# Reading a charged surface: an antibody Fv against an HxlR-type domain

The target is the HTH hxlR-type domain-containing protein from Bacteria, a member of a family of DNA-binding transcription regulators. The binder is an antibody Fv, a paired VH and VL. Everything here is computed, structures and binding outcomes alike; none of it has been measured.

Target sequence: MEKKSLPKCPIEATLRMTGCKWKILIIRDLLTGTKRFGELKKSVSGITQKVLTSKLRELEEDGLIERKVYPQIPPKVEYTLTDVGYSLRPVIDCLKEWGRDYKKYTKLLERMKG

Starting design, heavy then light chain: VH: EVQLVQSGPELKKPGASVKVSCKASGYTFTKHVMNWVRQAPGQGLEWMGWILTSTGKPTYADDFKGRFVFSLDTSVSTAYLQISSLKAEDTAVYYCERPGFEYNWGQGTLVTVSS VL: DIQVTQSPSSLSASVGDRVTITCITSTDEDYVVNWYQQKPGKVPKLLISGTSRLQPGVPSRFSGSGSGTDFTLTISSLQPEDVATYYCLQVGYLPYTFGQGTKVEIK

A model of the two together, with the target as the first chain:
């Protein structure tokens, strides 16, 4: 029962779904369109193949992405956001905005020290 | 095969309302967002917003907050755009568009508003 | 909010010419653009997503590049079937914003 339910707190529920650095960055990149595994490996800086495989599996299980295998030679595998995945667009935008402002603040602090 | 089939052209007078439909087939309707795009005659494309098909929650671009309403009927895999209090400047082709593994467009619905 | 300026608004070129269309966003953010082609009387078609990802079935003469505020669509060797209007769409932040379009003709 517990492993099928989300936390009561909405913020905790969001963090359960997106609280991994890697998951949020994968979602960020898929918000710009469908991608192959190699494209995601390249765009999500520092992610390993093992971690990317694991996080994509989790995102698919949670219904945030879809995976499609094309039966061709060599096989093509693509990932795209579901509509639930796209619903994170405003959250990603807020994270970007806050992060950008914080970077300006840290540059101000550095100049005050110098 | 993914298809988006829109309702036919509409001729309306200022002040009236119109409801454009976009019937989807060939995929799980509630798994993909639906975008709406406007193109006035001889003009460029305008992104109007999207609707989340799992929840029915819309997001509107600033110019389309108010008289423009997105809705769904998931039982018939159909998205709707309703425009109330029609103005002459609402004359345009309205497209639905579904992102995904392929990016599919409806054929467009011409709405003409004239006195 | 976000302004997207496309240039030129129109161009005329010969078959085989290299054509470059530019899309400039109004802020210095990490924007991403999609590129669309609309042939006369037809619905728009996605050519390039995510700034540089060529869509299936799109000829390799089309390419996209750019970062920050400056993005380009390049047609390496213009063909007669490329007569169309081209649009960029910024998809980095909501609300998404189209450029005003670039009409491409063969002289």
């Amino acid at each position: 029962m517990e492993k099928k339910s989300l936390p009561k707190c909405p913020i905790e529920a969001t963090l359960r779904m997106t609280g991994c650095k890697w998951k949020i960055l994968i979602i960020r990149d898929l918000l710009t369109g469908t991608k192959r595994f190699g494209e995601l490996k390249k765009s999500v800086s520092g992610i390993t193949q093992k971690v990317l495989t694991s996080k994509l599996r989790e995102l698919e299980e949670d219904g945030l992405i879809e995976r499609k295998v094309y039966p061709q030679i060599p096989p093509k595998v693509e990932y795209t956001l579901t509509d639930v995945g796209y619903s994170l667009r405003p959250v990603i935008d807020c994270l970007k905005e806050w992060g950008r402002d914080y970077k300006k603040y840290t540059k101000l602090l550095e100049r005050m020290k110098g | 095969e993914v298809q988006l089939v829109q309702s036919g052209p509409e001729l309306k007078k200022p002040g009236a309302s119109v409801k454009v439909s976009c019937k989807a087939s060939g995929y799980t309707f509630t798994k993909h967002v639906m975008n709406w795009v406007r193109q006035a005659p001889g003009q460029g494309l305008e992104w109007m917003g999207w609707i989340l098909t799992s929840t029915g929650k819309p997001t509107y671009a600033d110019d389309f907050k108010g008289r423009f309403v997105f809705s769904l009927d998931t039982s018939v895999s159909t998205a709707y755009l309703q425009i109330s209090s029609l103005k002459a400047e609402d004359t345009a082709v309205y497209y639905c568009e579904r992102p995904g593994f392929e990016y599919n467009w409806g054929q467009g619905t011409l709405v003409t508003v004239s006195s | 909010d976000i302004q997207v300026t496309q240039s030129p608004s129109s161009l005329s070129a010969s078959v085989g010419d290299r054509v470059t269309i530019t899309c400039i966003t109004s802020t210095d953010e990490d924007y991403v653009v999609n590129w669309y082609q609309q042939k006369p009387g037809k619905v728009p078609k996605l050519l390039i997503s995510g700034t540089s990802r060529l869509q299936p079935g799109v000829p390799s003469r089309f390419s996209g590049s750019g970062s920050g505020t400056d993005f380009t669509l390049t047609i390496s060797s213009l063909q007669p079937e490329d007569v169309a209007t081209y649009y960029c769409l910024q998809v980095g932040y909501l609300p998404y914003t189209f450029g005003q379009g670039t009409k491409v003709e063969i002289k």

Binder residues carry the prefix H: or L:, target residues carry none, and numbering simply runs along each chain.

The chemical problem is a surface crowded with charge of both signs. One helix offers D83, Y86, S87, R89, D93 and K96, with R100 further along. Beside it, strands present E66, K68, E78 and T80, and a loop runs through G33, T34, K35 and R36. Greasy or aromatic footholds such as Y86 are few, and they sit among acids and bases. A binder has to bury something here without stranding charges or pushing like against like.

In the starting model, the heavy chain's first two CDRs work around D83 and Y86. CDR-H3 reaches the strands and T34, with H:F101 touching the most target residues. The light chain covers R89, K96 and R100, and L:R53 pairs with E39 and E78. Each candidate below alters the current lead, which at first is this starting design.

## H:F101H

This candidate swaps the phenylalanine in CDR-H3 for histidine. Applied to this binder, H:F101H is predicted to be detrimental to binding the target, so the lead stays as it is.

In the lead, H:F101 lies against T34, E66, R67, K68, E78, Y79 and T80. Histidine keeps the packing on K68, E78, Y79 and T80, and adds a side-chain hydrogen bond to E66 and a backbone one to T34. The likely reason for the loss is that a smaller, more polar ring fills this spot less well, and the new hydrogen bonds don't make up for it.

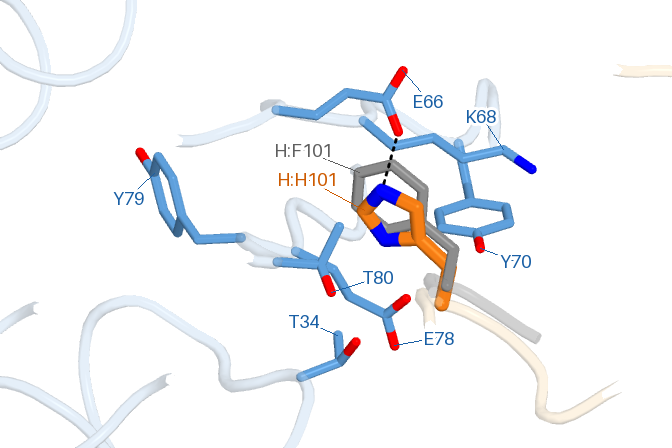
Close-up of H:F101H, with the old side chain in gray, the new one in orange and target residues T34, E66, K68, Y70, E78, Y79 and T80 in blue. The close-ups each come from a single predicted structure, whose polar contacts are dashed; only those that persist from model to model count as bonds in the text.

## H:G100R

Next door in CDR-H3, glycine becomes arginine. H:G100R is probably a worse binder, according to the predictions, and it is not carried forward.

H:G100 has no side chain and contributes only a backbone hydrogen bond to T34. In the variant that bond passes to the backbone of H:F101, while the arginine packs on T80 and Y86. H:E102 gains a salt bridge with K68, but H:F101 gives up its packing on R67 and Y79. One plausible reading is that a long, charged side chain is costly to bury here when it finds no acidic partner.

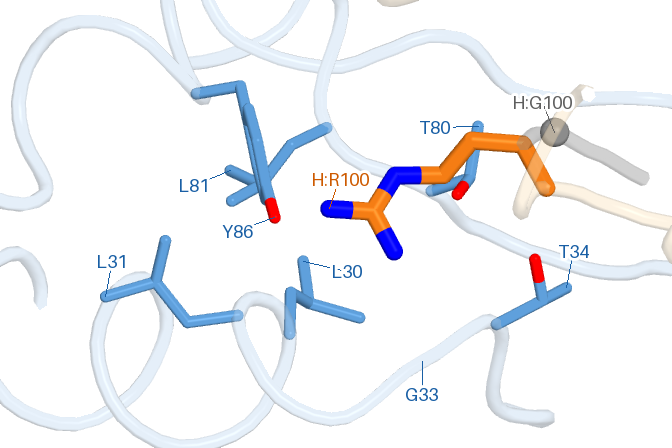
Close-up of H:G100R, with target residues L30, L31, G33, T34, T80, L81 and Y86.

## L:V32T

In CDR-L1, valine becomes threonine, a side chain of nearly the same size with a hydroxyl in place of a methyl. For the L:V32T variant, the interface with the target is predicted to bind no differently, and the lead is unchanged.

L:V32 packs on T32 of the target, and so does the threonine. With size and contact both kept, the small rise in polarity probably has little to act on.

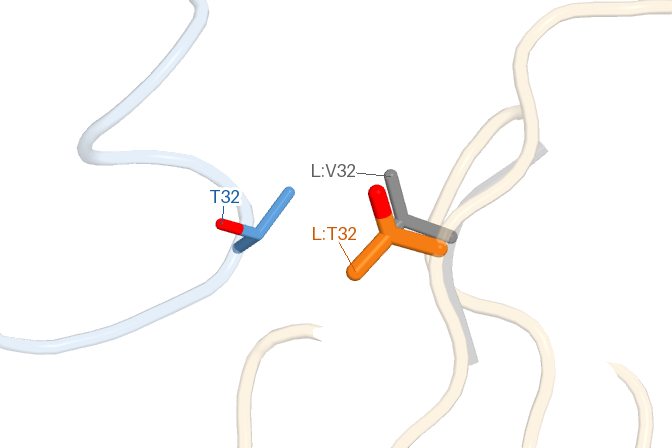
Close-up of L:V32T, with target residue T32.

## H:T53R

Here a CDR-H2 threonine gives way to arginine, close to the acid D83. In the H:T53R variant, the interaction with the target is predicted to be weakened, and the change is dropped.

On paper the contacts look better. H:T53 makes a backbone hydrogen bond to D83. The arginine keeps that bond, packs on D83 and forms a salt bridge with it. The contacts therefore don't explain the result. It is a useful warning that a matched charge pair in a model is no guarantee of a better predicted binder.

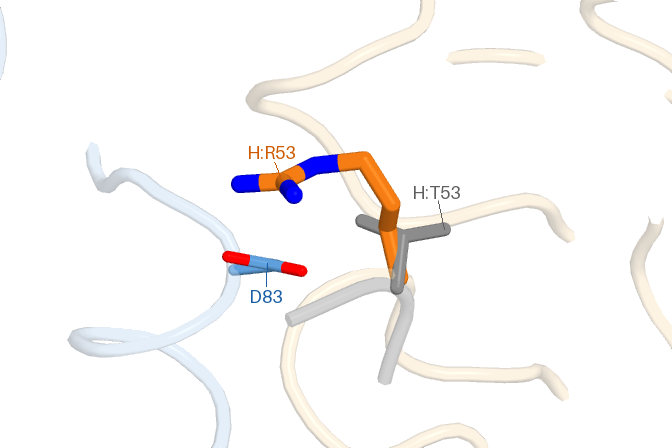
Close-up of H:T53R, with target residue D83.

## L:Y93R

This candidate places arginine where CDR-L3 has a tyrosine. Per the model, L:Y93R probably does not alter affinity for the target, and the lead stays put.

L:Y93 packs on D93 and K96. The arginine loses both contacts and ends up near R100, a residue of the same charge. That sounds like a poor trade, yet the prediction barely registers it, which suggests that the tyrosine's packing contributes little here.

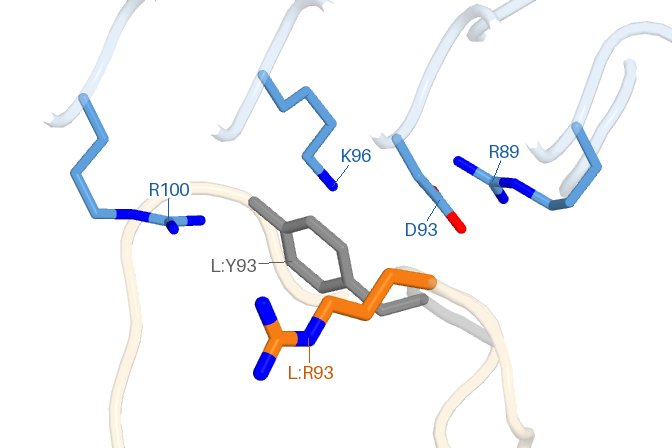
Close-up of L:Y93R, with target residues R89, D93, K96 and R100.

## L:Y93F

At the same position, tyrosine becomes phenylalanine, which removes only the hydroxyl. In the predictions, the binder bearing L:Y93F performs like the current lead, so nothing is carried forward.

The phenylalanine packs on D93 and K96 just as the tyrosine does. The hydroxyl makes no target contact in the lead, so its removal probably costs nothing. Together with the arginine variant, this points to a tolerant position.

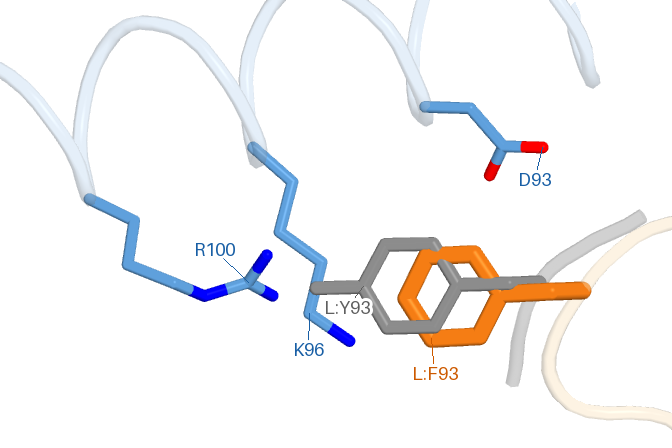
Close-up of L:Y93F, with target residues D93, K96 and R100.

## L:G92W

One residue earlier in CDR-L3, glycine becomes tryptophan, the smallest side chain traded for the largest. Applied to this binder, L:G92W is predicted to be beneficial for binding the target, and it becomes part of the current lead.

L:G92 offers only backbone hydrogen bonds to R89 and K96. The tryptophan keeps both and adds packing on R28, T32 and K96. On the heavy chain, H:L52 now also touches Y86 and H:S54 packs on D83. The gain probably comes from the added aromatic surface, which can sit favorably against basic side chains such as R28 and K96.

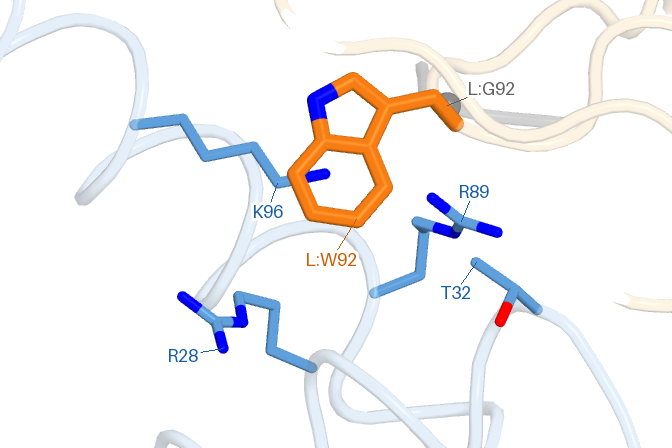
Close-up of L:G92W, with target residues R28, T32, R89 and K96.

## H:S54G

In CDR-H2, serine is cut back to glycine. H:S54G is probably a neutral change, by prediction, and the lead keeps its serine.

H:S54 touches D83 in three ways: a backbone hydrogen bond, a side-chain hydrogen bond and some packing. Glycine retains only the first. Since the predicted binding hardly moves, the backbone bond may be the part that matters, with the serine side chain adding little.

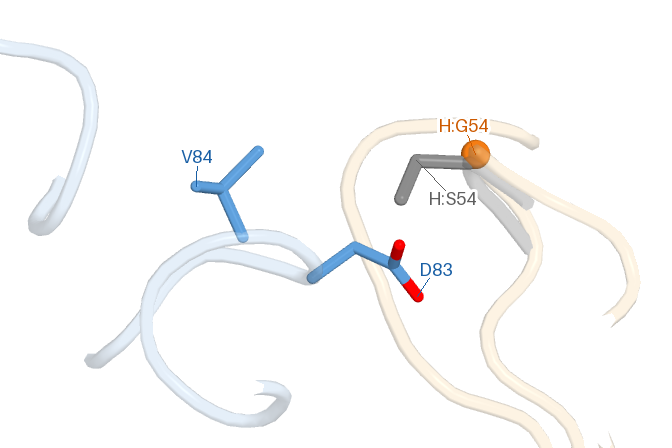
Close-up of H:S54G, with target residues D83 and V84.

## H:W50Y

Also in CDR-H2, tryptophan becomes tyrosine, a smaller aromatic with a hydroxyl. For the H:W50Y variant, the interface with the target is predicted to bind better, and the change joins L:G92W in the current lead.

H:W50 packs on Y86 and R89. The tyrosine keeps Y86 and lets go of R89, so it touches less of the target itself. What appears instead is a hydrogen bond from L:Y96, across in the light chain, to Y86. A plausible inference is that the smaller ring lets this polar contact form while still covering Y86.

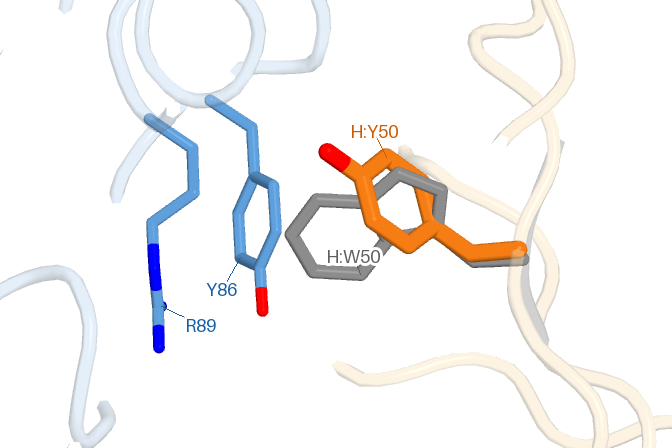
Close-up of H:W50Y, with target residues Y86 and R89.

## L:R53T

CDR-L2 is next, with arginine shortened to threonine. In the L:R53T variant, the interaction with the target is predicted to be preserved, and the lead does not change.

L:R53 forms salt bridges with E39 and E78, but also sits near R36, which carries the same charge. The threonine gives up both salt bridges and instead hydrogen-bonds to E39 and packs on it. Losing attraction and repulsion together probably leaves the balance about where it was.

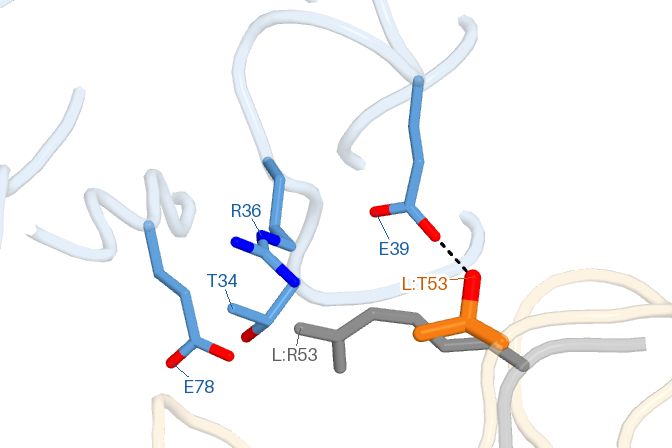
Close-up of L:R53T, with target residues T34, R36, E39 and E78.

## L:R53Q

The same arginine now becomes glutamine, which is long and polar but uncharged. Per the model, L:R53Q probably does not alter affinity for the target either, and the arginine stays.

The glutamine replaces the salt bridges with hydrogen bonds to K35, E39 and the backbone of T34, and packs on E39. As with threonine, neutral polar contacts seem able to stand in for the charged ones.

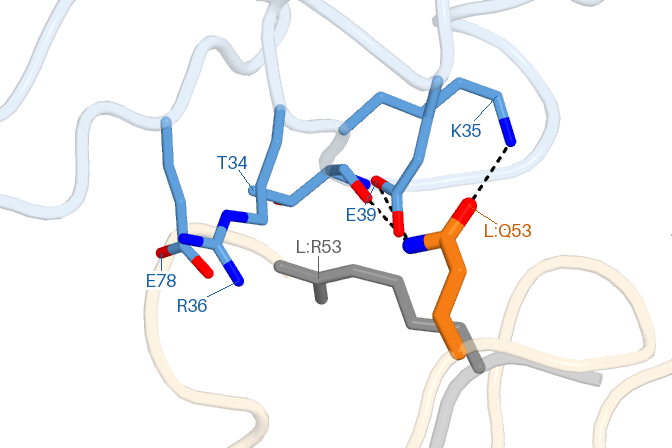
Close-up of L:R53Q, with target residues T34, K35, R36, E39 and E78.

## H:F101L

Back in CDR-H3, phenylalanine becomes leucine, which is still greasy but smaller and not aromatic. In the predictions, the binder bearing H:F101L underperforms the current lead by a wide margin, and it is discarded.

Of the broad packing made by H:F101, only the contact with T80 survives. The leucine gains a backbone hydrogen bond to T34, but H:Y103 loses its own bond to the backbone of T34. Hydrophobicity alone is apparently not enough here; the most likely shortfall is the surface that the flat ring covers.

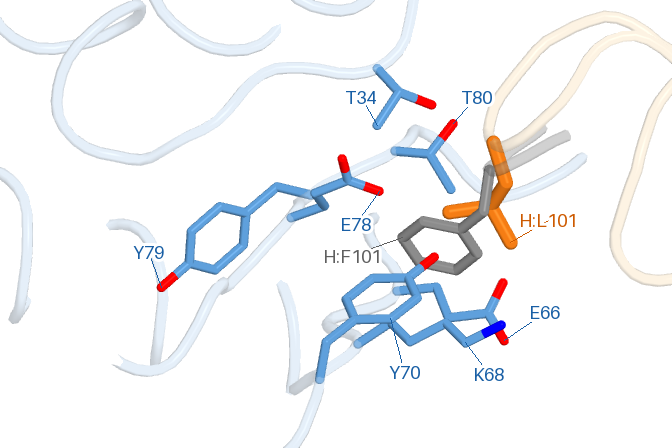
Close-up of H:F101L, with target residues T34, E66, K68, Y70, E78, Y79 and T80.

## H:T30R

This candidate puts arginine in place of a CDR-H1 threonine at the margin of the interface. Applied to this binder, H:T30R is predicted to be neutral for binding the target, and the lead stands.

H:T30 only grazes D83, and the arginine does no more than that. Although the charges are opposite, no salt bridge forms in the model, so the new charge probably has little influence.

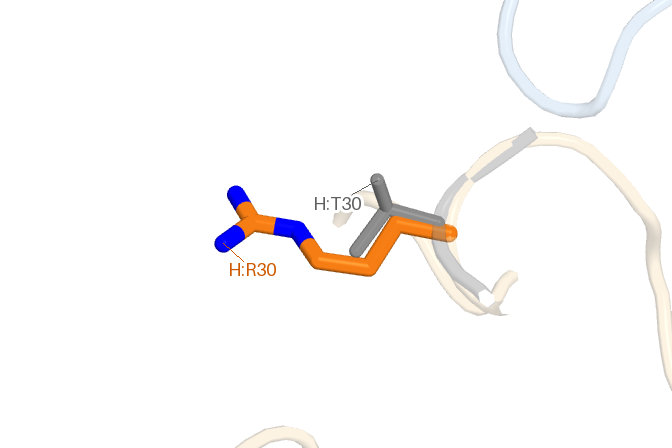
Close-up of H:T30R, where no target residue is close enough to be drawn.

## H:F101H, on the updated lead

The histidine change returns, this time on a lead that carries L:G92W and H:W50Y. H:F101H is probably a worse binder in this setting too, by prediction, and phenylalanine remains.

The histidine now hydrogen-bonds to both E66 and E78, makes a backbone bond to T34, and packs on E66, K68, E78, Y79 and T80. It loses the packing on T34 and R67. Even with an extra hydrogen bond, the polar ring does not match phenylalanine, which fits the earlier inference about size and polarity.

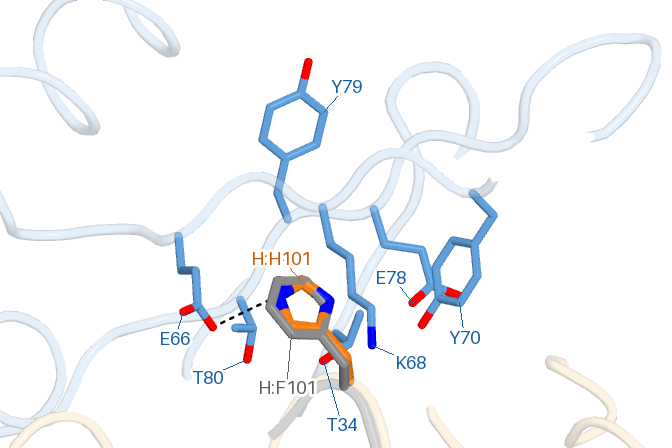
Close-up of H:F101H on the updated lead, with target residues T34, E66, K68, Y70, E78, Y79 and T80.

## H:G100N

The CDR-H3 glycine changes again, now to asparagine, which is compact, polar and uncharged. For the H:G100N variant, the interface with the target is predicted to bind better, and the change is carried forward.

The asparagine side chain hydrogen-bonds to T80 and to the backbone of L81, and packs on T80. The neighbors shift much as they do with arginine: H:F101 takes over the backbone bond to T34 and drops R67 and Y79, and H:E102 pairs with K68. H:Y103 also packs on T34. Because those shifts are largely shared, the difference probably lies in the side chain, with asparagine finding polar partners and no charge to bury.

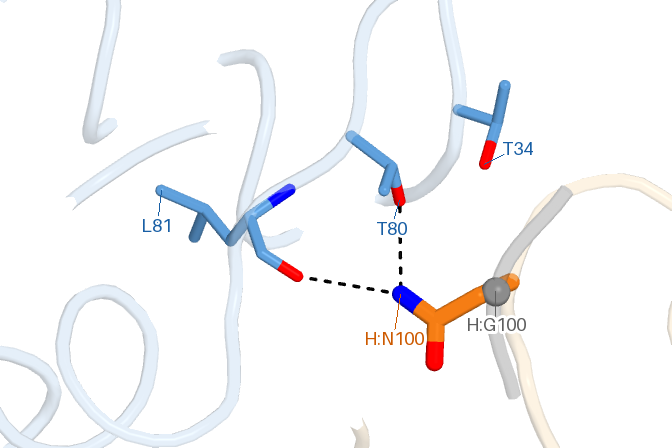
Close-up of H:G100N, with target residues T34, T80 and L81.

## L:N34T

In CDR-L1, asparagine becomes threonine. In the L:N34T variant, the interaction with the target is predicted to be preserved, and the lead keeps its asparagine.

L:N34 makes only slight contact with T32, and the threonine makes no steady contact at all. With so little at stake, a flat result is what one would expect.

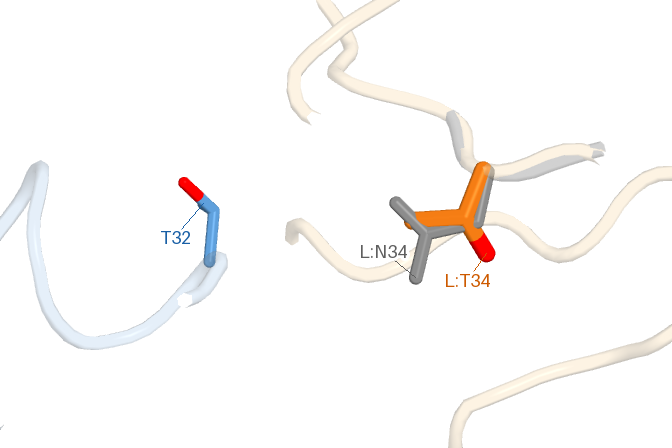
Close-up of L:N34T, with target residue T32.

## H:L52D

The last candidate replaces a CDR-H2 leucine with aspartate. Per the model, H:L52D probably lowers affinity for the target, and by a large margin, so it is rejected.

H:L52 packs on D83, Y86 and S87. The aspartate loses all three, touches P90 instead, and the whole binder settles into a shifted pose. H:K31 and H:T28 find some new contacts, but H:H32 loses its hydrogen bond to E66 and H:V33 its packing on D83. The probable cause is an acid replacing a greasy side chain right beside another acid, D83.

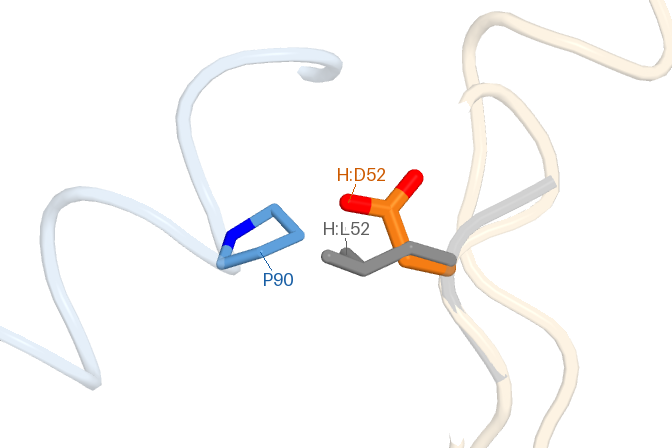
Close-up of H:L52D, with the old binder laid onto the new pose and target residue P90.

## The final design

The best design overall is the lead that carries L:G92W, H:W50Y and H:G100N. It is predicted to bind far better than the starting design, and its modelled interface is a confident one.

Final design, heavy then light chain: VH: EVQLVQSGPELKKPGASVKVSCKASGYTFTKHVMNWVRQAPGQGLEWMGYILTSTGKPTYADDFKGRFVFSLDTSVSTAYLQISSLKAEDTAVYYCERPNFEYNWGQGTLVTVSS VL: DIQVTQSPSSLSASVGDRVTITCITSTDEDYVVNWYQQKPGKVPKLLISGTSRLQPGVPSRFSGSGSGTDFTLTISSLQPEDVATYYCLQVWYLPYTFGQGTKVEIK

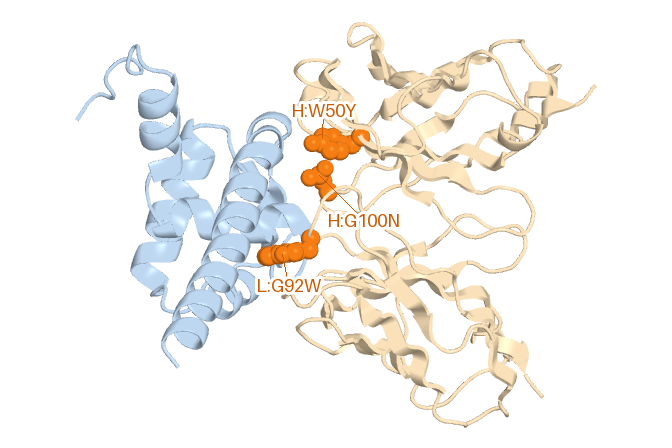
The whole final complex, with the target in pale blue, the binder in pale orange and the side chains that differ from the start as orange spheres.

## What this target wants from a binder

The predictions favor a large, greasy aromatic at H:101, set against T34, K68, E78 and T80. Histidine falls short on two different leads, and leucine falls much further. They also favor a neutral, hydrophobic side chain at H:52, over D83, Y86 and S87, although aspartate is the only alternative tried there.

Aromatic choice matters at two more places. Tryptophan at L:92 adds cover over R28, T32 and K96, while at H:50 the smaller tyrosine does better than tryptophan against Y86. Bigger is not always better. At H:100, beside T80 and L81, a compact, neutral hydrogen-bonding side chain is favored over both glycine and arginine, though the two replacements were judged against different leads.

Other positions look forgiving. L:32, L:34, L:53, L:93, H:30 and H:54 all accept the changes tried with little predicted effect, so they may leave room for adjusting other properties.

The main thing to avoid is adding charge simply because the surface is charged. Arginine is predicted to hurt at H:53 and H:100 and to do nothing useful at H:30 or L:93, while an acid at H:52, next to D83, is the kind of clash to rule out early. What the predictions reward here is well-placed aromatic surface and neutral polar contacts.